The starting design was a nanobody (VHH) of 112 residues, modelled against RhaR, the transcriptional activator of the L-rhamnose operon in Gammaproteobacteria.

Target sequence: MAGLILRKEEFFPSATQAVAVADRYPQNVFAEHTHEFCELVLVWRGNGLHVLNDRPWRITRGDLFYIRAEDKHSYASVNDLVLQNIIYCPERLQLNFDWAGRSLASSARRGSPTGAWAAPYGAGTPGD

Starting design: EVQLVESGGGLVQAGGSLRLSCVASGIISSNALLAWYRQPPGNERDWVATIYYGKSYYADSVKGRFTVSRDNAKNTLYLQMNSLEPEDTATYYCWDYFRNIWGQGTLVTVSS

All structures and binding outcomes here were computed, not measured. Residues are numbered sequentially along each chain, not by an antibody scheme.

The nanobody sat across two mostly loop stretches of the target, M1 to F11 and R24 to A31. Its CDR1 and CDR2 covered much of the first, CDR3 bridged the two, and framework residues Y37, W47 and W102 lay along the second. Each mutant carried one replacement and was compared with the baseline, the best design up to that point.

## Mutant 1: Y52→I

Y52→I, in CDR2, rendered the binder far less potent in the prediction. The tyrosine had rested against the target's L4, L6 and R7 and hydrogen-bonded to the R7 backbone. The mutant could not be placed reliably, so its contacts were uncertain, but isoleucine offers neither a broad ring nor a hydroxyl.

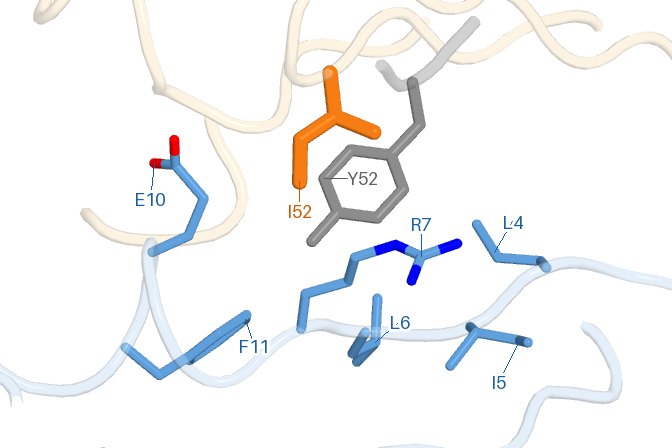
Y52→I near the target's L4, L6 and R7, with the old side chain in gray, the new one in orange and target residues in blue. Here and below, any dashes link polar atoms that lie close in one sampled model; the description keeps to bonds found in a majority of the models.

## Mutant 2: Y97→L

The modelled interface after Y97→L, in CDR3, was much less stable. Tyrosine had spanned the target's F11, R24 and F30. Leucine kept F11 and a main-chain hydrogen bond to R24 and picked up L6, but no longer lay against R24 or F30. The binder's N31 and Y53 also lost their hydrogen bonds to the target's E10. Leucine was probably too small to bridge the two stretches.

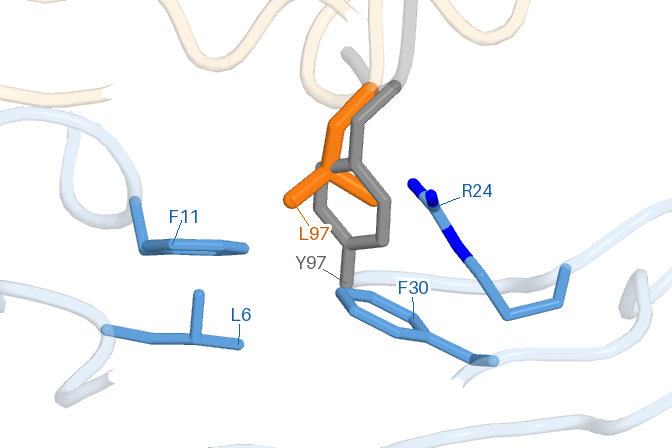
Y97→L with the target's L6, F11, R24 and F30.

## Mutant 3: N100→K

With N100→K, also in CDR3, predicted binding weakened sharply. Asparagine had touched the target's R24 and hydrogen-bonded to N28 and the P26 backbone. No trustworthy pose emerged for the mutant. Lysine may have been too long to reproduce those bonds, and its positive charge may have been unwelcome near R24.

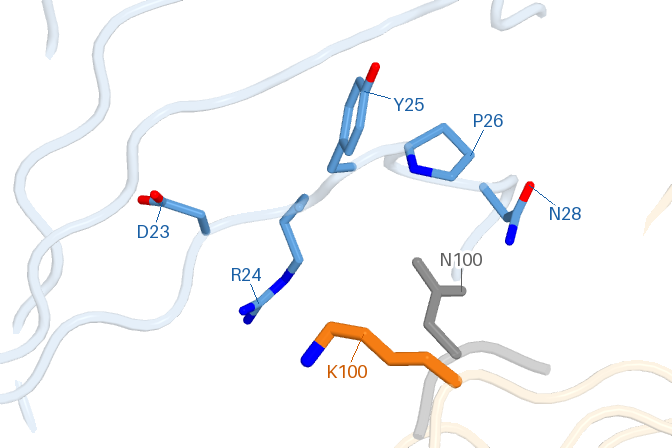
N100→K beside the target's R24, P26 and N28.

## Mutant 4: Y57→T

The Y57→T variant was predicted to engage the target far less strongly than the baseline did. This CDR2 tyrosine had covered the target's M1, G3 and L4. The mutant's placement was uncertain, but a short threonine could hardly supply the same flat surface for that stretch of chain to lie on.

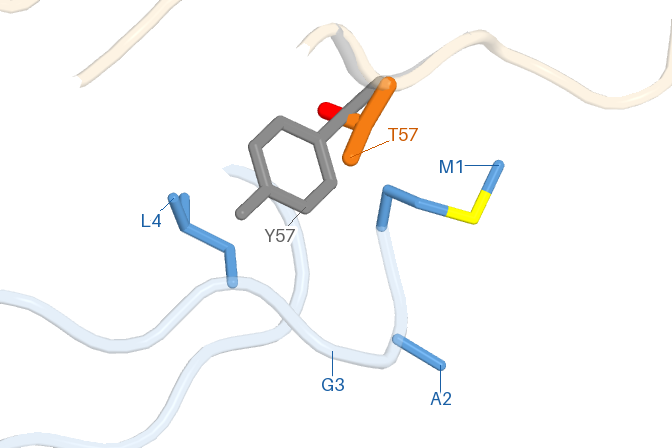
Y57→T, with the variant laid onto the earlier design's pose beside the target's M1 to L4.

## Mutant 5: N100→L

Upon N100→L, the complex was expected to form less readily. Leucine is close to asparagine in size, but its side chain cannot hydrogen-bond, and it traded the links to the target's R24, P26 and N28 for contact with Y25. Elsewhere, the binder's N31 lost its bond to the target's E10, and W47 and Y57 left the target's M1. Nonpolar contact apparently did not make up for the amide.

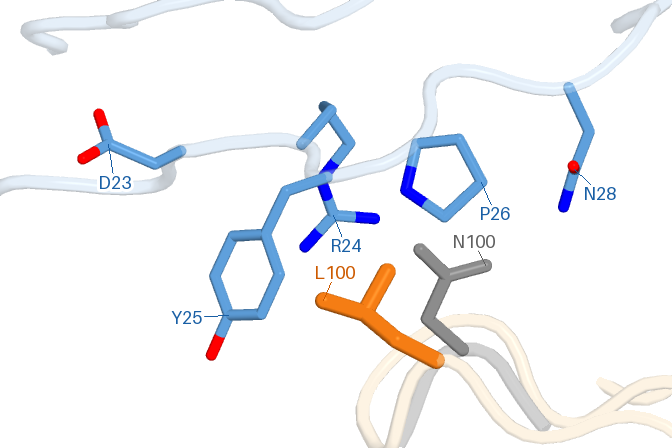
N100→L among the target's residues D23 to P26 and N28.

## Mutant 6: L33→Y

L33→Y, in CDR1, lowered the binder's predicted potency. Leucine had touched only the target's F30, whereas tyrosine reached L4 and L6 as well. However, the binder's W47 and Y57 lost the target's M1, and its N100 lost the bond to the target's P26 backbone. The larger ring may have gained its contacts by unsettling others.

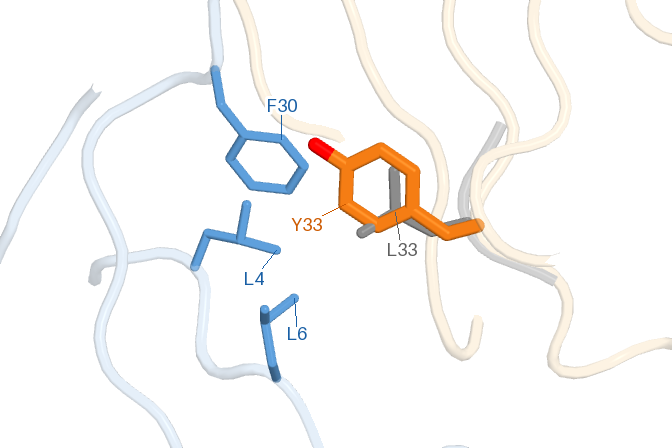
L33→Y with the target's L4, L6 and F30.

## Mutant 7: L33→R

The computed interface after L33→R was far less stable. The binder adopted a different pose, in which arginine touched the target's F11 and hydrogen-bonded to the E10 backbone, abandoning F30. A long, charged side chain presumably suited the original nonpolar setting poorly.

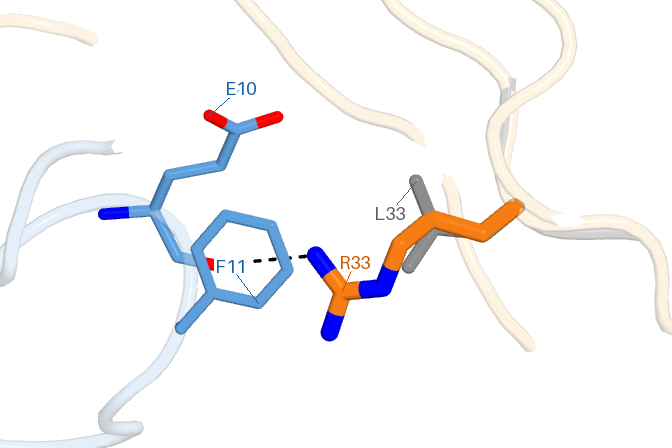
L33→R near the target's E10 and F11, with the old binder laid onto the new pose.

## Mutant 8: F98→L

With F98→L, in CDR3, modelled binding weakened. Phenylalanine had lain against the target's E10 and F11, and leucine kept only F11. The binder's Y97 gained the target's L6, but its N31 and Y53 both lost hydrogen bonds to E10. The ring may have helped hold that glutamate where its partners could reach it.

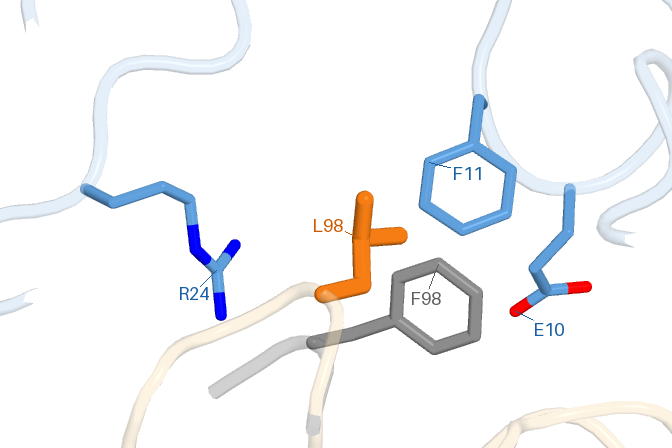
F98→L with the target's E10, F11 and R24.

## Mutant 9: K55→Y

The K55→Y variant was predicted to hold the target less strongly than the baseline did. This CDR2 lysine had made no consistent contact, and tyrosine only grazed the target's R7. The binder's W47 and Y57 again lost the target's M1, though the local contacts did not explain why.

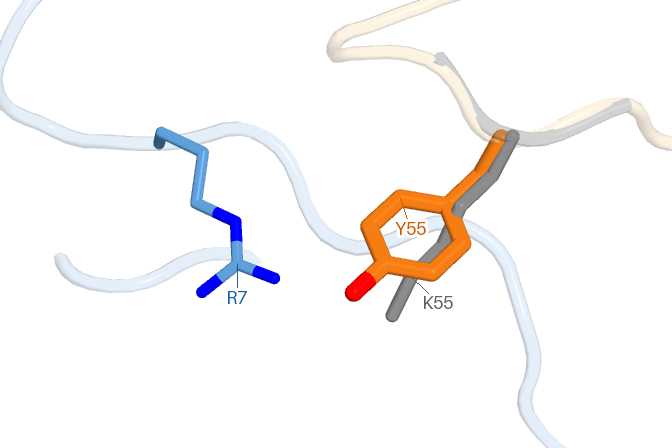
K55→Y near the target's R7.

## Mutant 10: N31→R

Upon N31→R, in CDR1, the complex was predicted to form more readily. Asparagine had touched the target's E10 and hydrogen-bonded to it. Arginine kept the contact and formed a salt bridge. With the target's E9 next door, this acidic patch was a plausible home for a long, positive side chain. The mutant became the baseline.

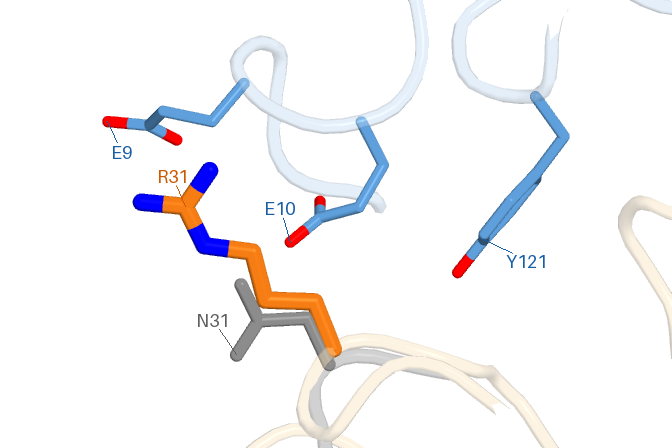
N31→R with the target's E9, E10 and Y121.

## Mutant 11: Y97→P

Y97→P left the binder far less potent in the model. Tyrosine had contacted the target's F11, R24 and F30, with a main-chain hydrogen bond to R24, and the mutant found no dependable pose. Proline removed the aromatic ring, as leucine had, and may also have distorted CDR3 by restricting its backbone.

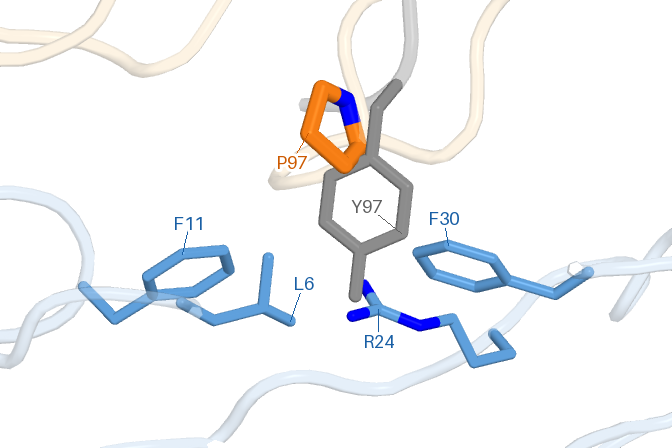
Y97→P with the target's L6, F11, R24 and F30.

## Mutant 12: R31→Y

The predicted interface after R31→Y was much less stable. Tyrosine still touched the target's E10, but the salt bridge disappeared with no hydrogen bond in its place. The binder's L33 also lost the target's F30. Merely lying against the glutamate seemed insufficient.

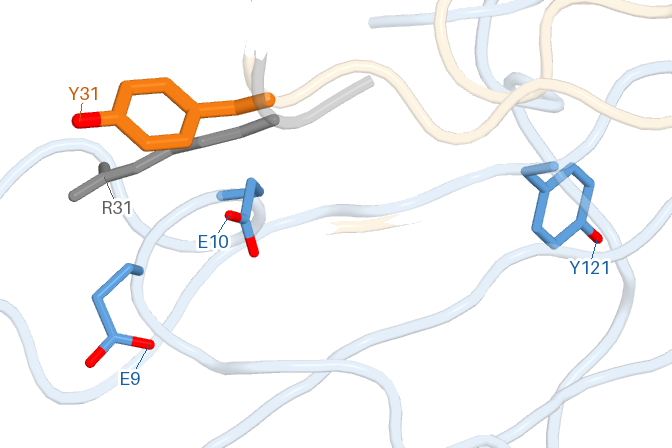
R31→Y with the target's E9, E10 and Y121.

## Mutant 13: N100→W

With N100→W, computed binding fell steeply. Tryptophan leaned on the target's R24 and gave up the hydrogen bond to the P26 backbone. The binder's Y37 and W95 lost the target's N28, and its Y97 exchanged a main-chain bond to R24 for a side-chain one. All three replacements at this position had fared worse, suggesting that the small amide suited it best.

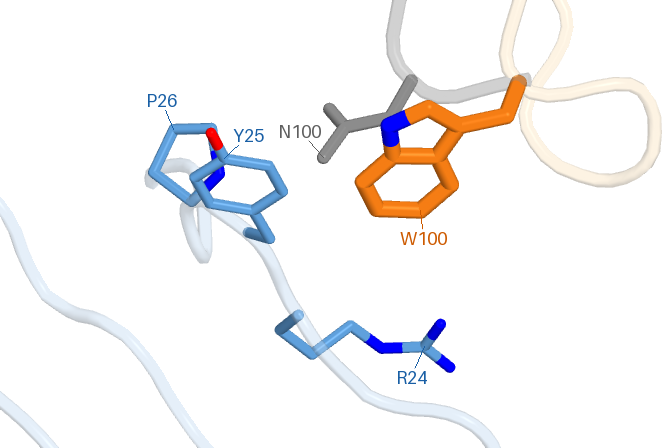
N100→W beside the target's R24, Y25 and P26.

## Mutant 14: T50→M

The T50→M variant was predicted to engage the target more strongly than the baseline did. Threonine, in CDR2, had touched the target's M1, whereas methionine settled against F30 and A31. Its flexible, nonpolar side chain probably fitted that patch well enough to outweigh the losses: the binder's L33 left the target's F30, and its Y37 and W95 left N28. This mutant, carrying both R31 and M50, became the baseline.

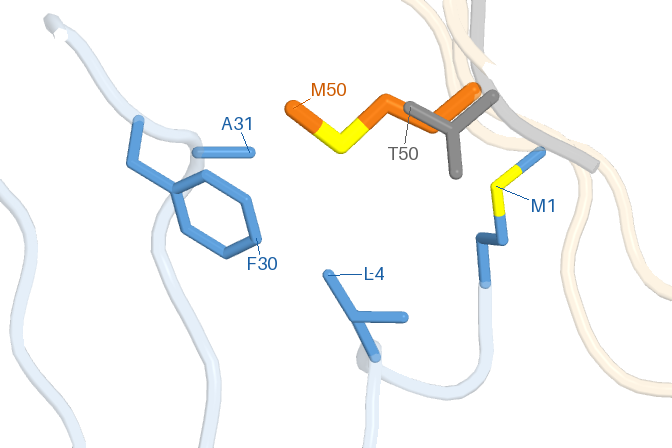
T50→M with the target's M1, L4, F30 and A31.

## Mutant 15: R31→H

Upon R31→H, the complex was expected to form about as readily as before. In the current baseline, arginine touched the target's E9 and E10, with its salt bridge now to E9. Histidine touched only E10 but hydrogen-bonded to it. A salt bridge therefore seemed dispensable when a suitable polar bond took its place. The baseline kept R31.

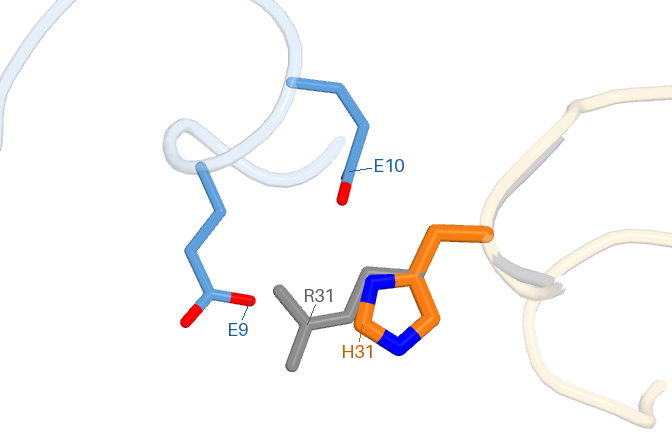
R31→H with the target's E9 and E10.

## Mutant 16: Y57→N

Y57→N greatly reduced the binder's predicted potency. Tyrosine had lain against the target's G3 and L4, which asparagine only brushed. Together with the threonine result, this suggested that a small polar side chain could not stand in for the ring's surface.

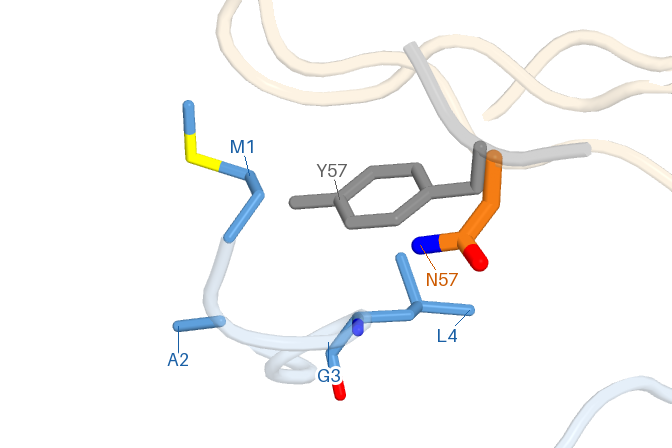
Y57→N alongside the target's M1 to L4.

## Mutant 17: F98→N

The modelled interface after F98→N was far less stable. Asparagine kept contact with the target's E10 and added a hydrogen bond to it, but lost F11. The binder's Y97 regained a main-chain bond to the target's R24, while R31 came away from the target's E10 and M50 from its A31. Leucine had kept only F11 and asparagine only E10, so the position probably needed to cover both.

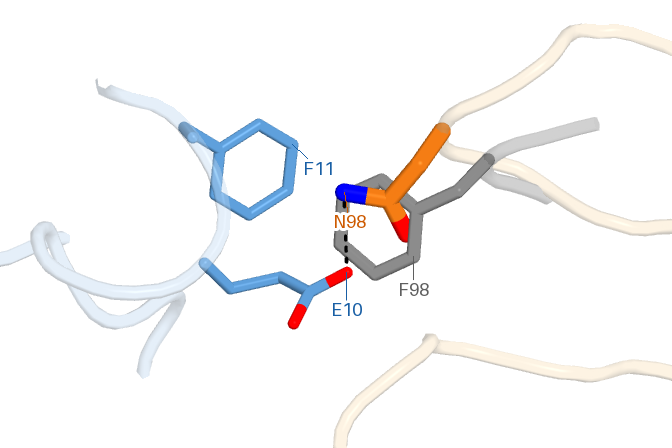
F98→N with the target's E10 and F11.

## Mutant 18: Y52→F

With Y52→F, predicted binding dropped sharply. The tyrosine had still been lying on the target's L4, L6 and R7 and bonding to the R7 backbone, and the mutant could not be positioned with confidence. Since only the hydroxyl was removed, that hydrogen bond was the likely critical loss, one that isoleucine would have shared.

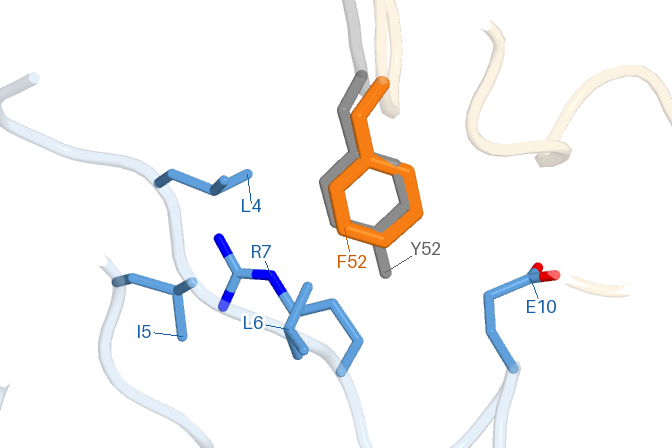
Y52→F with the target's L4 to R7 and E10.

## The final design

The best design carried N31→R and T50→M. It was predicted to bind better than the start, and its interface was modelled with confidence.

Final design: EVQLVESGGGLVQAGGSLRLSCVASGIISSRALLAWYRQPPGNERDWVAMIYYGKSYYADSVKGRFTVSRDNAKNTLYLQMNSLEPEDTATYYCWDYFRNIWGQGTLVTVSS

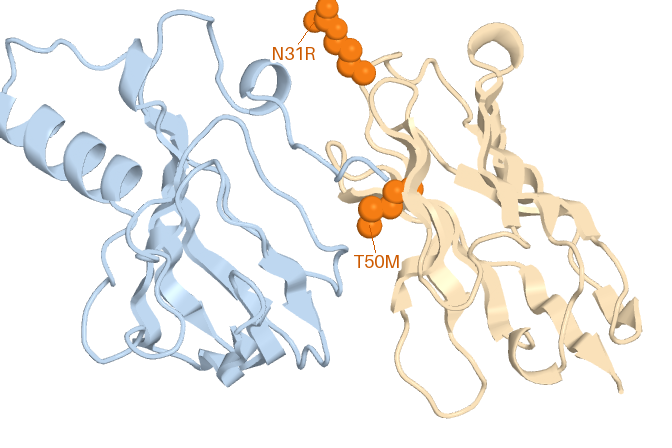
The whole final complex, with the target in pale blue, the binder in pale orange and the side chains that differ from the start as orange spheres.

## What the target wants from a binder

The predictions favored aromatic side chains at four binder positions: Y52 on the target's L4, L6 and R7, with its hydroxyl intact; Y57 on G3 and L4; Y97 between F11 and F30, bonding to R24; and F98 across E10 and F11. Binder position 31 did best with arginine or histidine making a polar bond to the target's acidic E9 and E10 patch, and position 50 with methionine against the target's F30 and A31. The binder's Y37, W47, Y53 and W95 also made contacts in the final model but were never varied.

The predictions disfavored shrinking any of the four aromatics, placing tyrosine at binder positions 31, 33 or 55, or putting arginine at 33. They also favored keeping the binder's L33 and N100, although neither was a steady contact in the final model and both were tested only before M50 arrived. Overall, they favored broad rings against the target's nonpolar surfaces, with polar groups placed to meet its backbone and glutamates.